User: The target is a SIS domain-containing protein from Bacillota.

Target sequence: MLRLKEVYERTIEDTLGLADPETLVSAVEKMSKANIIDIYTSSANLYFAENFQFQMQEINQLVTVPKDDYIKSLTATNSDSSHLAFVVSFGGRGSSMEAFCKILKKNQVPIILLTSTQGNPLTAYADDIIYMASSENHYNKMSSFSTRMTLLYLLDSLYSLYFQLNYDQNLAFKLEAYERMTKTKKE

Starting minibinder: SRERLILIFLAMRARHWLMLGLLRGVTDPAAIRKLRDDAAKVVRRPIAYDGYSEASKARLRELLDRIEGTDDLEEMIRAMEEVDRIR

The predicted pose of the binder on its target:
């Protein structure tokens, strides 16, 4: 539909306009130092976090996406400065996310927050803040089209920059992993 | 390096702005000039950076000349795509 195309185009335009190169590179540098990346989010955002988890797995970077509050709490409690935490929270609603951020800060886990420009109290805990575009439109009342698009675009941008940091190594790993899986099937 | 990652991001952003201009059918000369100037600024940044080799800077200057020498948004995009390959 033509209107939905315009919503996506505007969302990408706004996302690019909000993006700070120094912040994105800072986030990618933290990703490169991490042994494990843990993504704290909820609702529909979990699916995009899992897509990111899959992409990173193909290039040998462990990402976890704890689903419920108990597992999120356990993940945060057991993490340390060798972890990197992504927190994806549009408005910072819900006291449980702040509780996880407090644990992460106590454990000296670096925190990258993906959030809206509308204000989020979780910014107090973040080491890097990446802003998601927010636009009010007819289609967002039907579904979170803009929120999903900005999140997907930002995660794909981070993945792409991370990939480029060690391009030949990452490409080789991805292609060799596929070959290993195919060889095992043929046995 | 950090500066290379910044260049890759800035080049990607410039390509996306150019692509949006192309998709929207921009023909206004002032708008085209702004897109060209913004893309050229991206390429000038690493030319001024001491961490790049003279061979890399020579290539970047060639890409800059291509960008500054055209009103064709597609040619600007092609030149910006080659910026990602600069080491």
């Amino acid at each position: 539909m033509l209107r939905l195309k315009e919503v996506y185009e505007r969302t990408i335009e706004d996302t690019l306009g909000l993006a700070d190169p120094e912040t994105l590179v800072s986030a990618v540098e933290k990703m490169s130092k991490a042994n494990i990346i843990d993504i704290y989010t909820s609702s529909a955002n979990l699916y995009f976090a899992e897509n990111f988890q899959f992409q990173m797995q193909e290039i040998n970077q462990l990402v976890t996406v704890p689903k419920d509050d108990y597992i999120k709490s356990l993940t945060a409690t057991n993490s340390d400065s060798s972890h990197l935490a992504f927190v994806v929270s549009f408005g910072g609603r819900g006291s449980s996310m702040e509780a996880f951020c407090k644990i992460l800060k106590k454990n000296q886990v670096p925190i990258i927050l993906l959030t809206s420009t509308q204000g989020n109290p979780l910014t107090a805990y973040a080491d890097d803040i990446i802003y998601m575009a927010s636009s009010e439109n007819h289609y967002n009342k039907m579904s979170s089209f803009s929120t999903r698009m900005t999140l997907l675009y930002l995660l794909d941008s981070l993945y792409s920059l991370y990939f480029q940091l060690n391009y030949d190594q990452n490409l080789a790993f991805k292609l060799e992993a596929y070959e290993r899986m195919t060889k095992t099937k043929k046995e | 390096s950090r500066e290379r990652l910044i260049l890759i991001f800035l080049a990607m952003r410039a390509r996306h702005w150019l692509m949006l201009g192309l998709l929207r059918g921009v023909t206004d000369p002032a708008a085209i000039r702004k897109l060209r100037d913004d893309a050229a600024k991206v390429v000038r940044r690493p030319i001024a950076y001491d961490g790049y080799s003279e061979a890399s800077k020579a290539r970047l200057r060639e890409l800059l000349d291509r960008i500054e020498g055209t009103d064709d948004l597609e040619e600007m995009i092609r030149a910006m795509e080659e910026v990602d390959r600069i080491r």

All structures and binding effects here are predicted, not measured.

How does a candidate with R2Y, I6V and R45E in the binder fare?

Reply: It is inferior by the score, so the start remains the template. Binder Arg2, on helix 1, forms salt bridges with target Glu22 and Glu29, and binder Arg45, on helix 2, also pairs with Glu22. Tyr2 still hydrogen bonds to Glu22, but the bridges vanish, and Val6 only grazes target Val25. Losing positive charge beside these acids probably hurts, though the replacements are not separated.

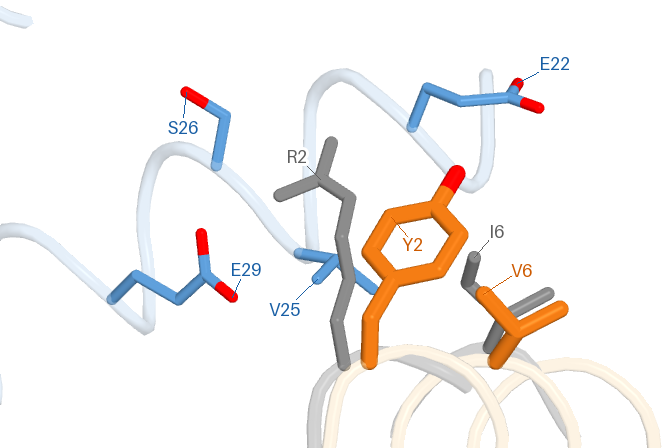
R2Y and I6V are shown with target Glu22, Val25 and Glu29, old side chains in gray, new ones in orange and target residues in blue. These views use one predicted model apiece and draw its polar contacts as dashes; the discussion ignores those that don't recur across predictions.

User: What about L5V?

Reply: Predicted affinity decreases. On binder helix 1, both Leu5 and Val5 rest against target Val25 and Leu165, but the shorter valine may fill that hydrophobic space less well. Farther along, binder His16 loses its hold on target Tyr153. Leu5 stays.

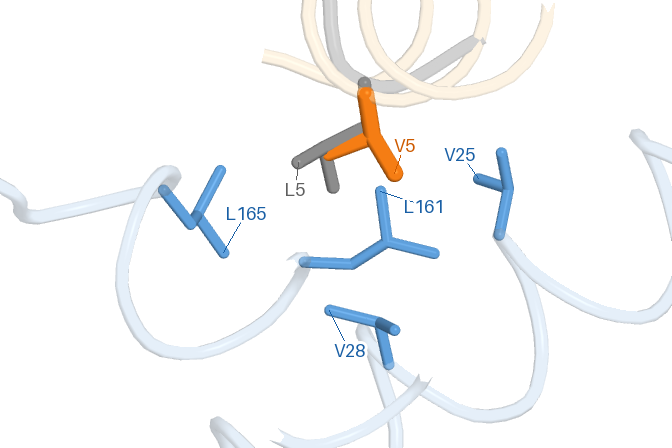
L5V is shown with target Val25, Val28, Leu161 and Leu165.

User: What does H16D do?

Reply: This candidate is superior by the score and becomes the template. Like histidine, binder Asp16 lies against target Leu16 and hydrogen bonds to Tyr153, although it no longer packs against that tyrosine. A carboxylate may accept the hydroxyl's hydrogen bond more strongly. A backbone hydrogen bond also appears between binder Leu23 and target Lys5.

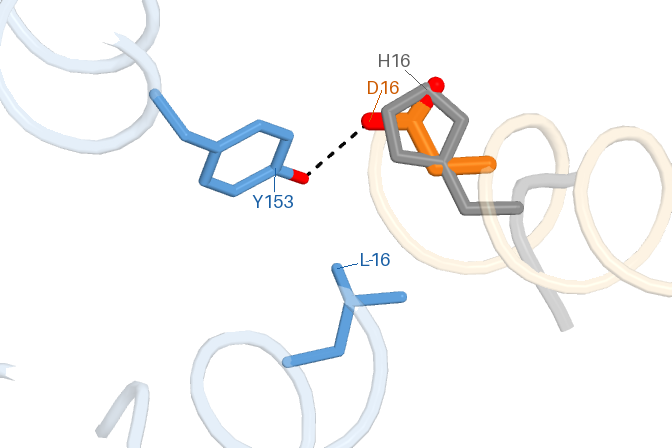
H16D appears beside target Leu16 and Tyr153.

User: And M12I?

Reply: Predicted affinity decreases, so Met12 is kept. This helix 1 methionine lies across target Ser160 and Leu161, whereas isoleucine only brushes Leu161. The longer, flexible chain probably reaches a surface that the branched one cannot.

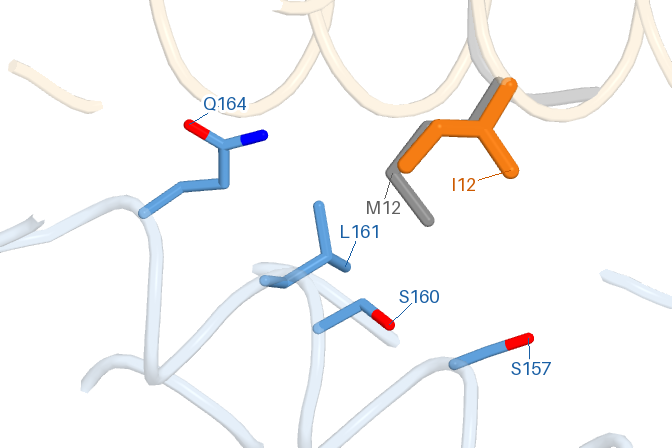
M12I is shown with target Ser157, Ser160, Leu161 and Gln164.

User: How do F9P and R87P fare together?

Reply: The pair is inferior by the score and is dropped. Binder Phe9 nestles among target Ala19, Pro21, Leu24 and Leu161. Proline gives up Ala19 and Leu24, picks up Val25, and may strain helix 1 because it lacks a backbone amide hydrogen. Binder loop position 87 makes no lasting contact either way, so F9P is the likelier cause.

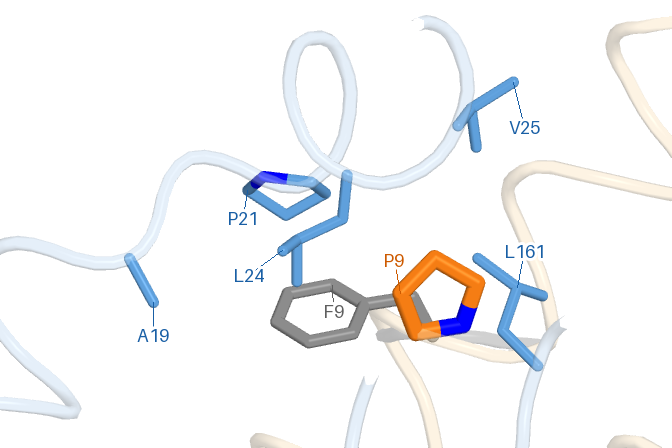
F9P appears among target Ala19, Pro21, Leu24, Val25 and Leu161.

User: What happens with R13E and L23E?

Reply: Predicted affinity decreases sharply, and the template stands. Binder Arg13 hydrogen bonds to the backbone of target Ala19; Glu13 loses that bond and leans on target Leu16. Binder Glu23 loses the backbone bond to target Lys5 and sits near target Glu9. Both the missing bonds and repulsion between like charges could contribute.

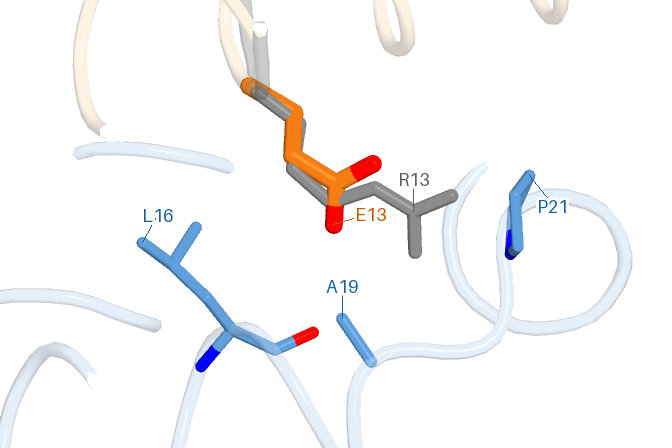
R13E is shown with target Leu16, Ala19 and Pro21.

User: What about I6T with R24N?

Reply: By the score, this candidate is far inferior, so neither replacement is kept. Binder Arg24 lies against target Glu9 and forms a salt bridge with Glu13, which short, neutral asparagine cannot replace. Binder Thr6 hardly reaches target Val25, and binder Arg2 loses its bridge to target Glu22. Weaker charge pairing and looser packing probably share the cost.

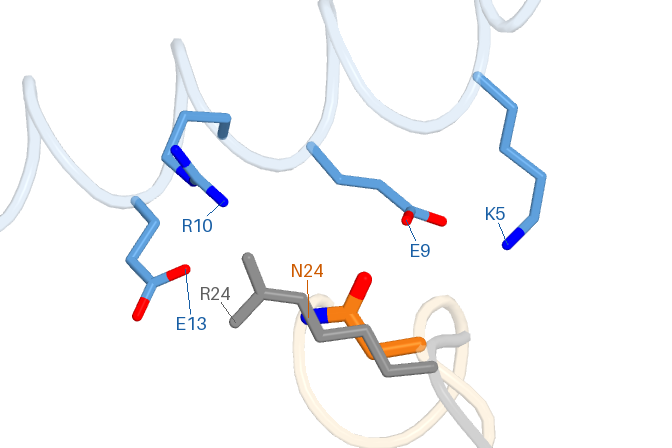
R24N appears with target Lys5, Glu9, Arg10 and Glu13.

User: And I8A with F9Y?

Reply: Predicted affinity is essentially unchanged, as is the template. Binder position 8 only skims target Leu161 and Gln164 with either side chain here, so there may be little to lose. Binder Tyr9 keeps an aromatic ring against target Pro21, Leu24 and Leu161, although both it and binder Arg13 lose contact with target Ala19.

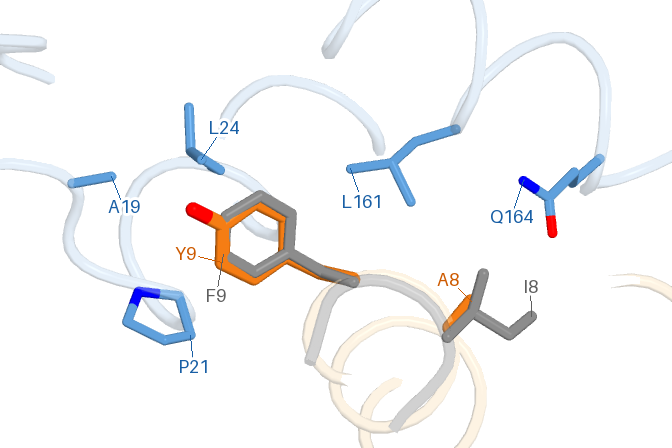
F9Y and I8A are shown with target Ala19, Pro21, Leu24, Leu161 and Gln164.

User: What does F9W do?

Reply: It comes out about level by the score, so Phe9 stays. The larger ring keeps phenylalanine's partners and adds target Leu16 and Ser157, while binder Asp16 loses its contact with Leu16. The site seems to accommodate extra bulk without rewarding it.

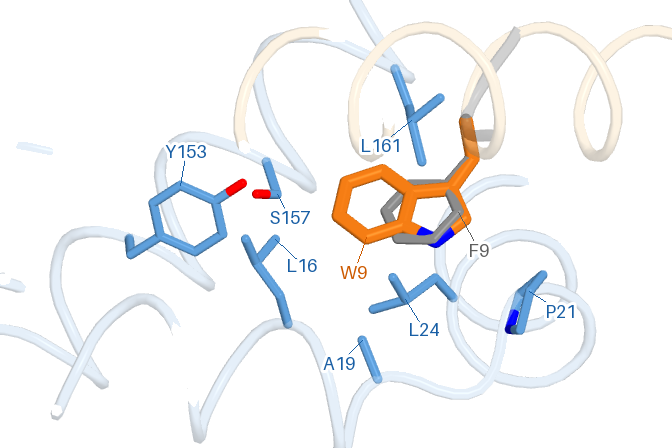
F9W appears among target Leu16, Ala19, Pro21, Leu24, Ser157 and Leu161.

User: How about L23A with D84L?

Reply: Predicted affinity increases, and both replacements join H16D in the template. Binder Ala23 retains the backbone hydrogen bond to target Lys5, which needs no large side chain. Position 84, on binder helix 4, only grazes target Gln164 before and after. The contacts do not explain the gain or show which replacement provides it.

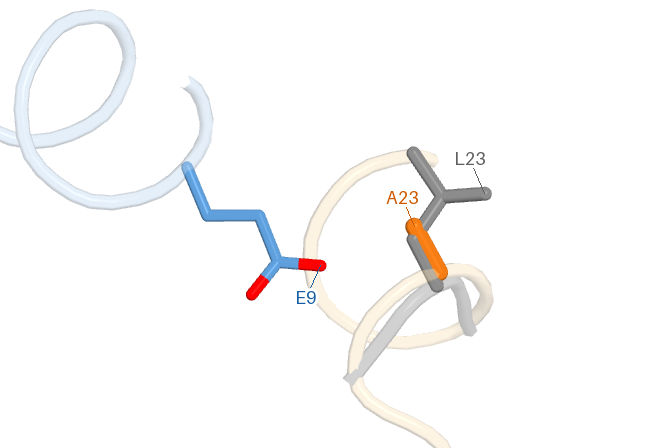
L23A is shown beside target Glu9.

User: What comes of I8W, P46M and D65E?

Reply: The candidate is superior by the score, and all three enter the template. Binder Ile8 here rests on target Leu161 and Gln164; Trp8 extends that packing to Ser160 and hydrogen bonds to Gln164. Binder Leu5 also reaches Gln164, while binder Met12 gives up Ser160 and Leu161. Positions 46 and 65, on binder helices 2 and 3, make no stable target contact. The broad indole ring is therefore the likeliest contributor, though it is not tested alone.

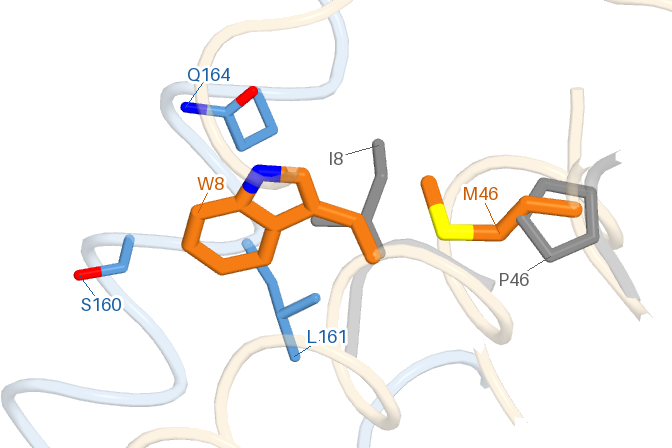
I8W and P46M are shown with target Ser160, Leu161 and Gln164.

User: What about I6V with A23R?

Reply: There is a large decrease in predicted affinity, and the template holds. Binder Val6 still meets target Val25, but binder Arg23 loses the backbone bond to target Lys5 and scarcely reaches Glu9, despite their opposite charges. Binder Trp8 also loses its hydrogen bond, and Asp16 and Trp17 lose some packing, suggesting that helix 1 sits differently.

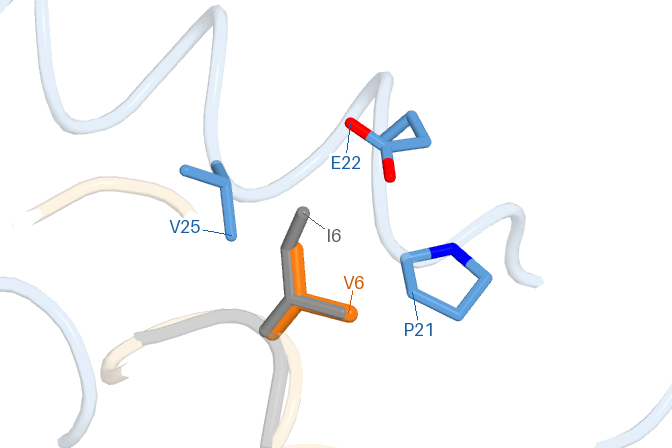
I6V appears with target Pro21, Glu22 and Val25.

User: And L5W with W8T?

Reply: This pair is far inferior by the score and is set aside. Binder Trp5 gains target Val28 and Glu29 but leaves Gln164. Binder Thr8 keeps only target Leu161, losing Ser160 and the bond to Gln164. Binder Met12 regains its earlier contacts, while Phe9 slips off target Ala19 and Leu161. A large ring at position 5 apparently cannot substitute for one at position 8.

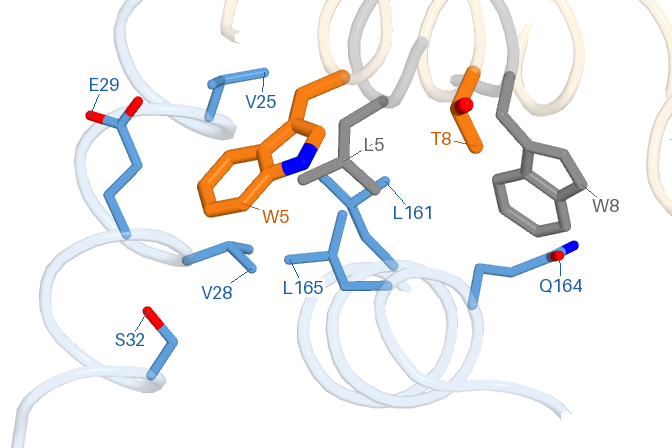
L5W and W8T are shown with target Val25, Val28, Glu29, Leu161, Gln164 and Leu165.

User: How do M12I and A23Q fare?

Reply: Predicted affinity decreases steeply, so both are discarded. Binder position 12 is now marginal at the interface with either residue. Binder Gln23 loses the backbone bond to target Lys5, and binder Trp8, Asp16 and Trp17 suffer the same losses as in the Arg23 candidate. That repetition points toward position 23, although M12I was also unfavorable alone.

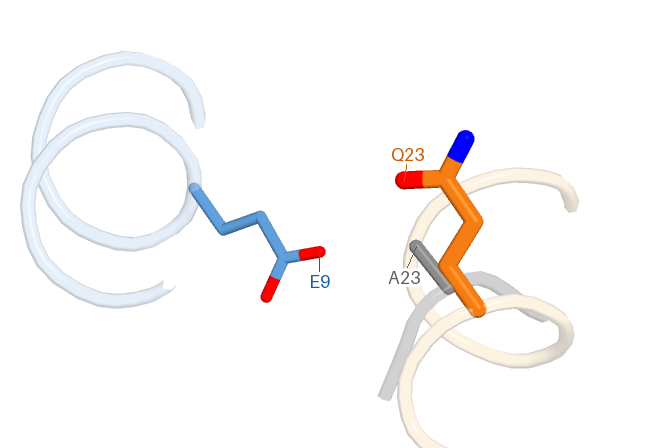
A23Q appears beside target Glu9.

User: What about F9Y with R87M?

Reply: The candidate is about equal by the score, leaving the template in place. Binder Tyr9 again preserves most of the aromatic packing, while it and Arg13 let go of target Ala19. Binder Asp16 gains packing against target Tyr153, perhaps compensating. In the binder's loop, Arg87 and Met87 both lie against target Tyr167, so that contact seems not to need a charge.

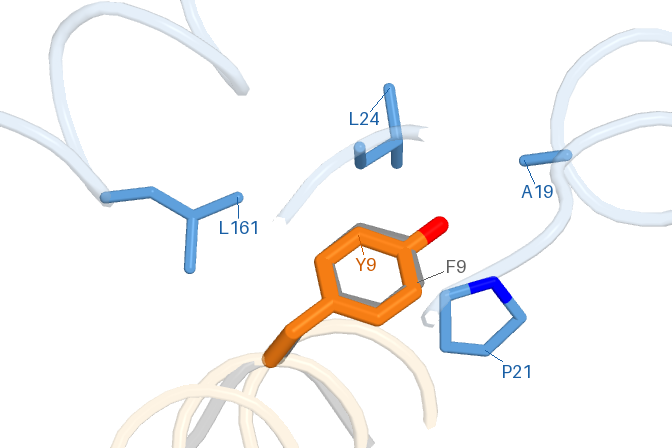
F9Y is shown with target Ala19, Pro21, Leu24 and Leu161.

User: Which design is best overall?

Reply: The template carrying I8W, H16D, L23A, P46M, D65E and D84L is best. It is far superior to the start by the score, and its interface is predicted with confidence.

Final sequence: SRERLILWFLAMRARDWLMLGLARGVTDPAAIRKLRDDAAKVVRRMIAYDGYSEASKARLRELLERIEGTDDLEEMIRAMEEVLRIR

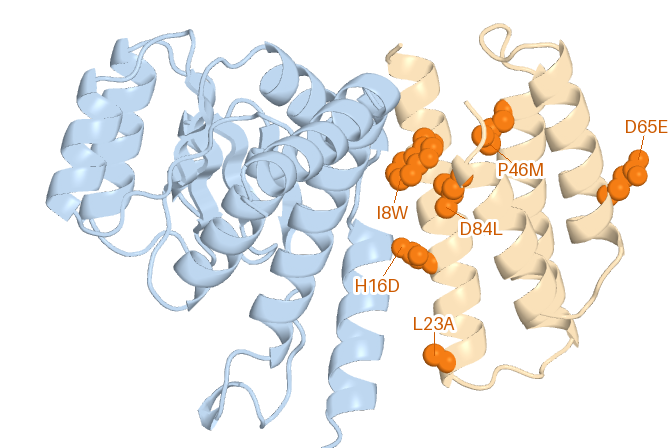
The final complex shows the target in pale blue and the binder in pale orange, with side chains that differ from the start as orange spheres.

User: What does this target want from a binder?

Reply: The predictions favor an interface carried by binder helix 1, with hydrophobic packing flanked by positive charge. Leu5 and Ile6 cover target Val25, and tryptophan at position 8 spans target Ser160, Leu161 and Gln164. Position 9 suits an aromatic ring against target Pro21, Leu24 and Leu161, with phenylalanine, tyrosine and tryptophan faring similarly. Binder Trp17 and Leu20 add packing around target Glu13.

Among polar contacts, the predictions favor binder Arg2 facing target Glu22 and Glu29, Arg24 facing target Glu13, and Arg13 near the backbone of target Ala19. Aspartate is preferred to histidine at binder position 16, opposite target Tyr153, and alanine at 23 preserves the backbone bond to target Lys5.

They disfavor valine at binder position 5 and isoleucine at 12. Combined replacements also argue, less directly, against proline at 9, against glutamate, glutamine or arginine at 23, against shrinking Ile6 or moving the tryptophan from 8 to 5, and against removing the arginines that face the target's glutamates.